Scientist: How does a binder grip a site where exposed backbone needs hydrogen-bond partners, nonpolar side chains need cover, and charged groups lie close by? Our target is a bacterial ABM domain-containing protein, and the design is a 71-residue minibinder.

Target sequence: MGNRALVIFHEHSRKVYGPVVYLHWHGGMVGEYLSQVRALMGERLDDVDYATARFIGLAHEDNRDALSLGVWEKPRRFSDTKAWLEEFSHGDAGVFLVDAKTWEVRTFGGYGLTDEAAAA

Starting binder: GDDDDEPVMVWIDLDDDPDDPSITIYPDADTYDPDSPRQRRAFLRTARRVARLLIRARGKPYRVYIKPRRS

This is the structural model for those sequences.
Amino acid sequence: MGNRALVIFHEHSRKVYGPVVYLHWHGGMVGEYLSQVRALMGERLDDVDYATARFIGLAHEDNRDALSLGVWEKPRRFSDTKAWLEEFSHGDAGVFLVDAKTWEVRTFGGYGLTDEAAAA
Amino acid sequence: GDDDDEPVMVWIDLDDDPDDPSITIYPDADTYDPDSPRQRRAFLRTARRVARLLIRARGKPYRVYIKPRRS
């Protein structure tokens, strides 16, 4: 058990989903990374790809070890439903779905924004 | 089978050395078969997309290394 997380930026109203960002460590830091990305977006709200790139840059500073930060394209069978996202989760912090326009964060299948200490 | 769109995960190493900034991208060894032309094309497509996305956000050129495996 560790501090894994999956982060996906999207624009919910248009059903546009960015690539999946995987954190092997520091899943408990996702909230802090999101706050910093929000500040950096300025007037570029709703730019899913730009938000994703900023998140990767910030998270990488804490995850410089090999095999710590990964990215892949959204699976073909992706579904924005609780059941699917809980199954997609690797556990630990879970899946974070972040609306790039409103900055609403929905979390699934993990401990979310609160406590990374649950890992053994 | 029917899993036409199975992605290849790529790992990212950013080096923000102000004199020589670079991005290194390589595929996840557990899911990548370098002997599969389809997976190699999928890997290169994903790696190039990620590199362009990162460079756009940082607003300056980076040297890009796309490697078939972690060295």

Colleague: Every structure and binding outcome here is computed, and none is measured. At the start, Val10 and Ile12 in the binder's first strand form backbone hydrogen bonds with target Val71 and Leu69. The binder's helix lies against target Ala53, Ile56 and Val71, and its arginines form salt bridges with nearby acidic residues.

Scientist: Would mutating the binder with Met9Ser+Arg70Asp likely compromise its hold on the target?

Colleague: Yes, likely severely. Met9, just before the first strand, rests against target Tyr22, Gly70 and Trp72, while loop residue Arg70 meets target Ala66. The variant cannot be placed reliably on the target. Serine may be too small and polar to replace methionine, but the charge reversal could also contribute.

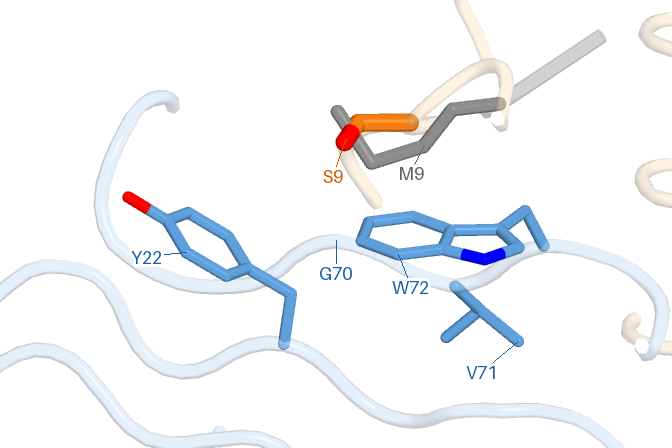
Met9Ser is shown with the old side chain gray, the new one orange, and target Tyr22, Gly70, Val71 and Trp72 blue. Here and below, any dashes link polar atoms that lie close in one sampled model; the text follows the consensus of the predictions, so the two can differ.

Scientist: Is Ile12Met+Leu14Tyr+Arg70Tyr likely to be harmful to binding?

Colleague: Yes, likely harmful. In the strand, Ile12 contacts target Ile56, Leu69 and Val71, and Leu14 lies against target His60. No dependable binding mode emerges afterward. Longer or bulkier side chains might crowd the strand pairing, though their effect is entangled with replacing Arg70.

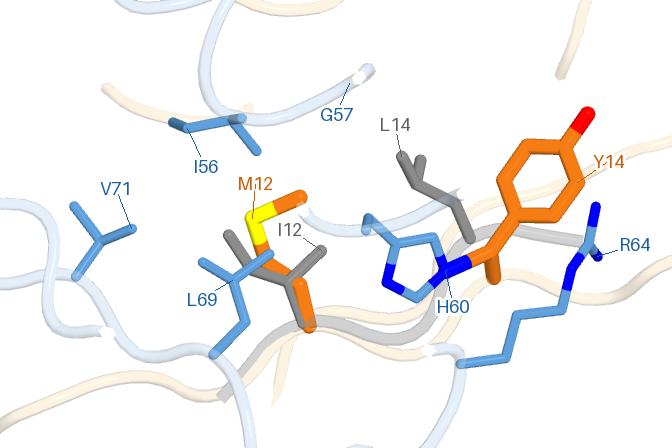
Ile12Met+Leu14Tyr is shown with target Ile56, Gly57, His60, Arg64, Leu69 and Val71.

Scientist: Does Asp13Asn+Leu54Val give better affinity than the running best, still the starting design?

Colleague: No, poorer predicted affinity. Strand position 13 only grazes target His60 with either residue. In the helix, Leu54 covers target Ala53 and Ile56, whereas the shorter valine scarcely reaches Ile56. That lost nonpolar contact is the more plausible cause.

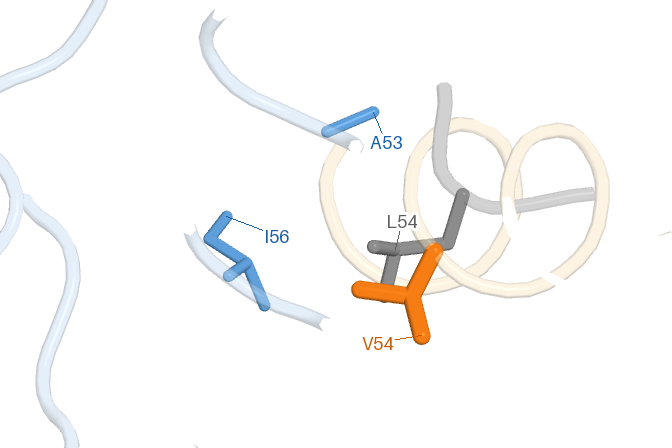
Leu54Val is shown with target Ala53 and Ile56.

Scientist: Would Pro7Tyr+Asp16Met likely loosen the binder's hold?

Colleague: Yes, likely loosening it. Both are loop positions. Tyr7 keeps proline's contacts with target Trp72 and Glu73 and adds Pro75, while Met16 removes a negative charge near target Glu61. Binder Tyr26 and Thr46 also gain contact with target Leu67 and Trp72, respectively. This all looks favorable, so the contacts don't explain the result.

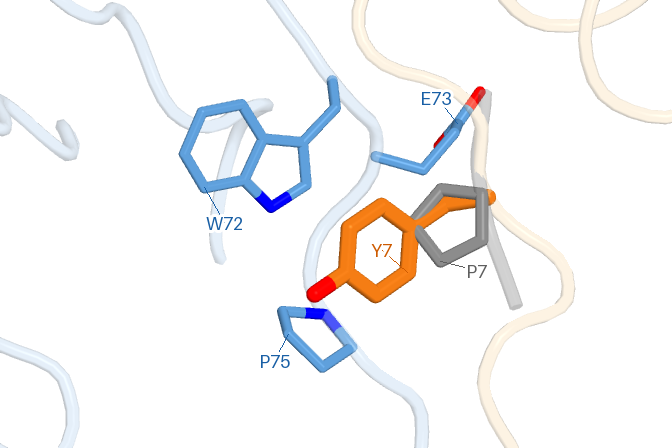
Pro7Tyr is shown with target Trp72, Glu73 and Pro75.

Scientist: Is Pro7Ser+Arg58Ser likely to harm binding?

Colleague: No, likely neutral. Ser7 trades proline's packing for a hydrogen bond to the backbone of target Glu73. Helix position 58 loses only a faint contact with target Gly57. Little seems to be lost overall, and the starting design remains the running best.

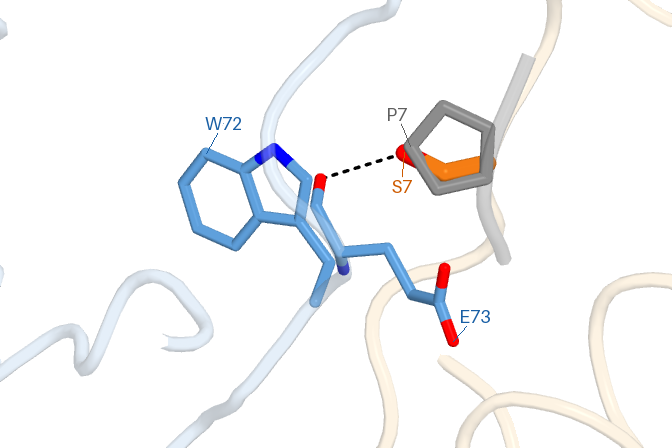
Pro7Ser is shown with target Trp72 and Glu73.

Scientist: Does Asp13Glu give better affinity than the running best?

Colleague: Yes, better predicted affinity. Aspartate only brushes target His60, whereas glutamate settles against target Ala66. Tyr26, in the binder's second strand, also gains packing and a hydrogen bond to the backbone at target Leu67. The charge is unchanged, so the extra methylene probably supplies useful reach. Asp13Glu is carried forward.

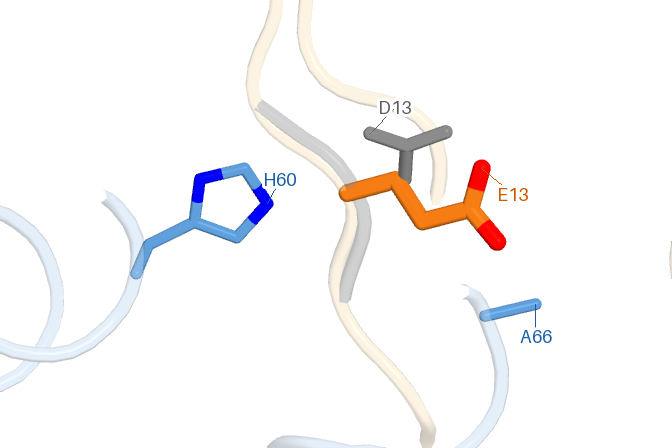
Asp13Glu is shown with target His60 and Ala66.

Scientist: Would Pro7Ile+Ile12Val+Leu53Met likely compromise the hold?

Colleague: Unlikely; the hold would probably tighten. In the running best, helix residue Leu53 only skims target Asp49 and Ala53. Methionine fits against both and adds target Pro19 and Thr52. Ile7 keeps target Trp72 and Pro75 but leaves Glu73, against which binder Arg49 now rests. Val12 retains its backbone bond and packing with target Leu69, giving up Ile56 and Val71. Methionine's flexible reach may drive the gain, but it isn't isolated. All three are kept.

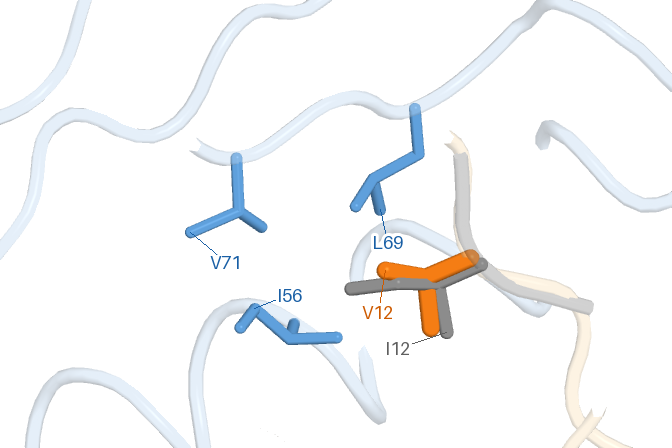
Ile12Val is shown with target Ile56, Leu69 and Val71.

Scientist: Is Val50Asp likely to be harmful to binding?

Colleague: Yes, likely very harmful. Val50, in the helix, makes a hydrophobic contact with target Val71, and with aspartate the model finds no trustworthy complex. Burying a carboxylate there probably strips away its water without offering a polar partner in return.

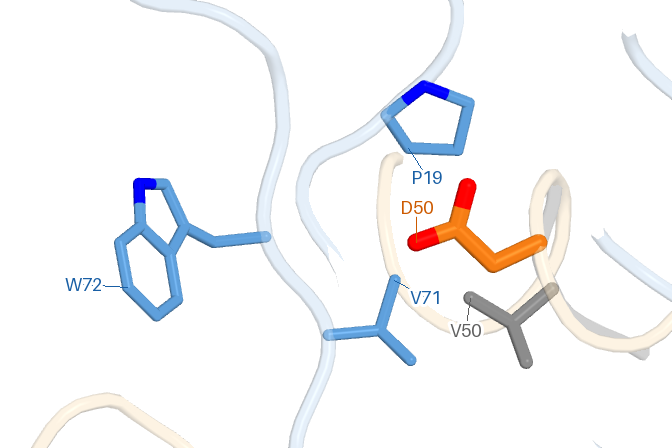
Val50Asp is laid onto the earlier design's pose, with target Pro19, Val71 and Trp72.

Scientist: Does Arg45Gly+Met53Arg improve affinity over the running best?

Colleague: No, far poorer predicted affinity. Arg45 has no lasting target contact, but Met53 spans target Pro19, Asp49, Thr52 and Ala53. The variant's placement is uncertain. Arginine may suit that patch poorly despite the nearby acid, and glycine may destabilize the binder's helix.

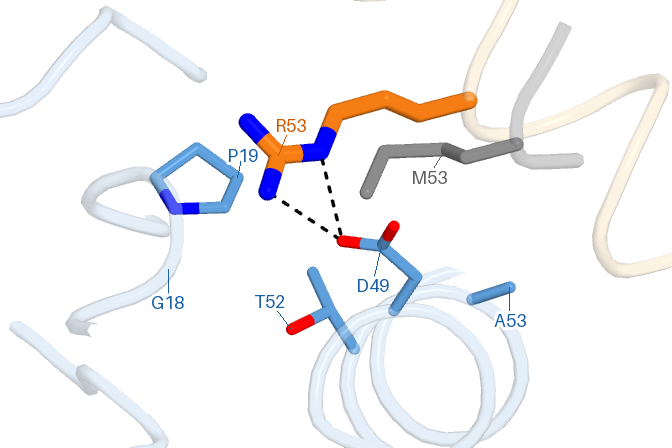
Met53Arg is shown with target Gly18, Pro19, Asp49, Thr52 and Ala53.

Scientist: Would Val50Leu+Met53Lys likely weaken the hold?

Colleague: Yes, likely by a lot. Both helix positions face the target, and no reliable arrangement replaces their old contacts. Leucine may be too large beside target Val71, while lysine puts a charge where methionine lies against target Pro19 and Ala53. Either could be responsible.

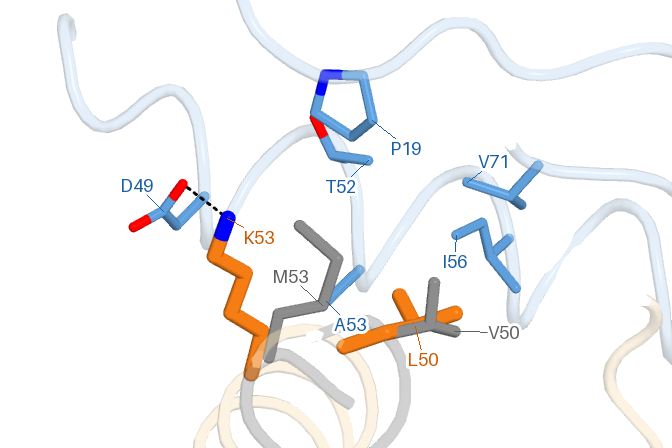
Val50Leu+Met53Lys is shown with target Pro19, Asp49, Thr52, Ala53, Ile56 and Val71.

Scientist: Is Trp11Ile+Glu13Gln likely to hurt binding?

Colleague: Yes, likely badly. Strand residue Trp11 spreads over target Tyr22 and the stretch from Leu67 to Gly70, with Glu13 beside target Ala66. The variant has no convincing docked position. Isoleucine probably cannot cover what the broad indole ring does, although neutralizing Glu13 may matter too.

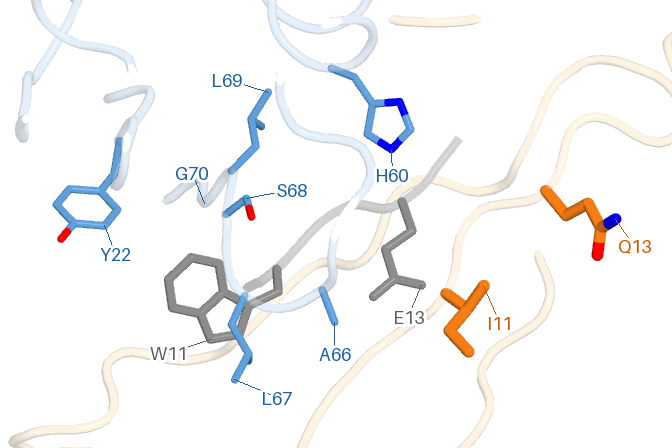
Trp11Ile+Glu13Gln is laid onto the earlier design's pose, with target Tyr22, His60 and Ala66 through Gly70.

Scientist: Does Ile7Thr+Arg63Ala give better affinity than the running best?

Colleague: No, about equal predicted affinity. Isoleucine's packing with target Trp72 and Pro75 gives way to glancing contacts along that loop, while binder Thr46 gains contact with target Trp72, perhaps compensating. Position 63, in the third strand, makes no stable target contact either way. Neither mutation is kept.

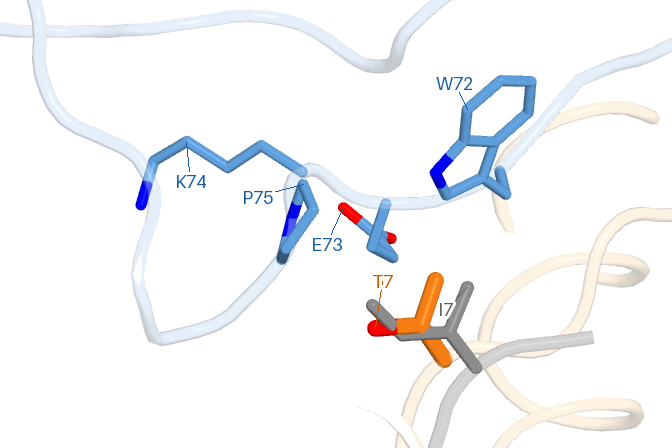
Ile7Thr is shown with target Trp72, Glu73, Lys74 and Pro75.

Scientist: Would Leu14Ile+Arg58Gln likely compromise the binder's grip?

Colleague: Unlikely; the grip would probably tighten. Ile14 preserves leucine's packing and backbone hydrogen bond to target His60. Where Arg58 only grazes target Gly57, glutamine hydrogen-bonds to target Arg54, though binder Arg49 loses its packing with target Glu73. A neutral amide plausibly suits a neighboring arginine better than another positive charge does, and isoleucine favors strands, so either may help. Both are carried forward.

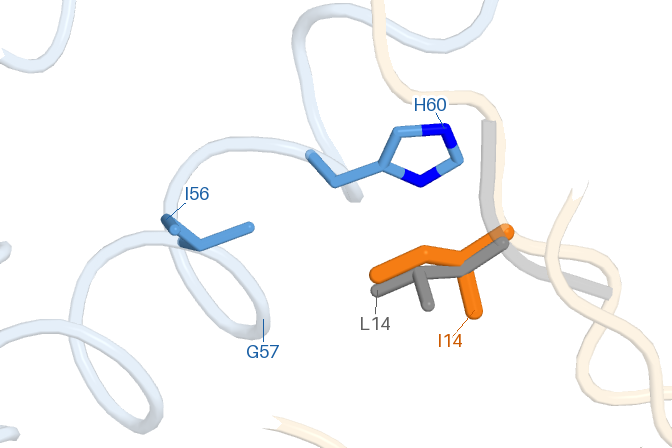
Leu14Ile is shown with target Ile56, Gly57 and His60.

Scientist: Is Trp11Phe+Arg70Pro likely to be harmful to binding?

Colleague: Yes, likely harmful. Phenylalanine still meets target Leu67, Leu69 and Gly70 but misses Tyr22 and Ser68, suggesting that the smaller ring covers too little. Pro70 also gives up arginine's contact with target Ala66.

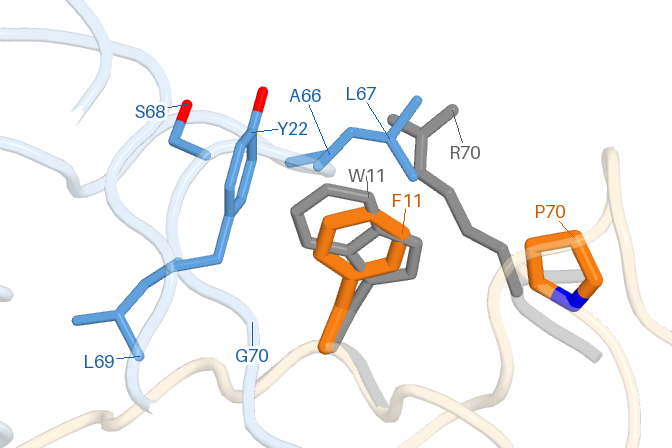
Trp11Phe+Arg70Pro is shown with target Tyr22 and Ala66 through Gly70.

Scientist: Does Trp11Phe+Arg69Tyr give better affinity than the running best?

Colleague: No, poorer predicted affinity. Loop position 69 has no persistent target contact before or after, and Phe11 again misses target Tyr22 and Ser68. That strengthens the case for tryptophan, although binder Arg70 also loses target Ala66 here, so the two variants share more than one loss.

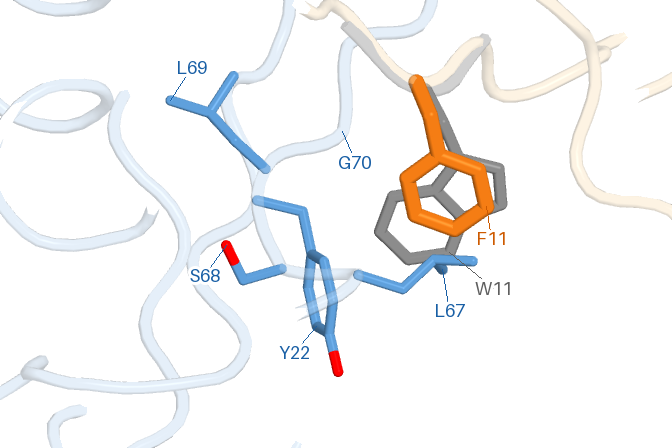
Trp11Phe is shown with target Tyr22 and Leu67 through Gly70.

Scientist: Would Glu13Asp+Gln39Ser+Arg70Pro likely compromise the hold?

Colleague: Yes, likely compromising it. Positions 13 and 70 both let go of target Ala66, while helix position 39 has no steady partner on the target either way. Asp13 gains a hydrogen bond to target His60, and binder Met9 and Met53 gain target Val71 and Ala53, respectively, but these apparently don't compensate. This fits the earlier preference for glutamate.

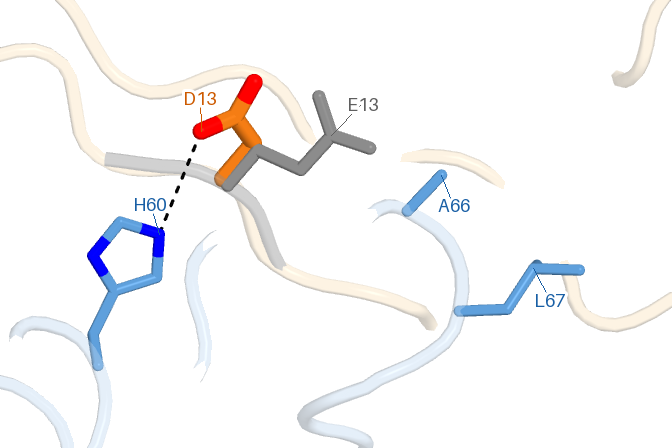
Glu13Asp is shown with target His60, Ala66 and Leu67.

Scientist: Which design comes out best overall?

Colleague: The one carrying Pro7Ile+Ile12Val+Asp13Glu+Leu14Ile+Leu53Met+Arg58Gln. It is predicted to bind far better than the start, with a confidently modelled interface.

Final binder: GDDDDEIVMVWVEIDDDPDDPSITIYPDADTYDPDSPRQRRAFLRTARRVARMLIRAQGKPYRVYIKPRRS

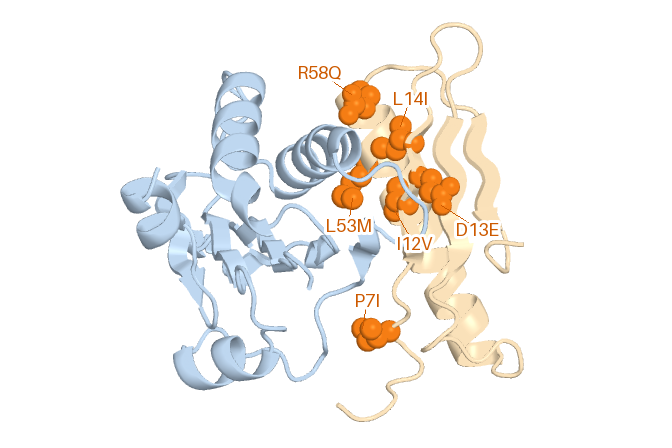
The final complex is shown with the target pale blue, the binder pale orange, and side chains that differ from the start as orange spheres.

Scientist: So what does this target want from a binder?

Colleague: The predictions favor a strand whose positions 10 and 12 pair with the backbone of target Val71 and Leu69. Around that pairing, they favor long, nonpolar Met9 and broad, aromatic Trp11 over target Tyr22 and Gly70, glutamate at 13 reaching target Ala66, and an aliphatic residue at 14 beside target His60. Binder Tyr26 adds support at target Leu67.

On the helix, they favor compact Val50, flexible Met53 and Leu54 for nonpolar packing. Arg49 and Arg56 supply salt bridges, and neutral Gln58 meets target Arg54. Binder position 7 is more forgiving and accepts small polar residues.

They argue against charge at binder positions 50 and 53, smaller side chains at 9, 11 and 54, and extra bulk at 12, 14 and 50. Only Asp13Glu and Val50Asp are isolated, so the other preferences are inferences from combined mutations and modelled contacts.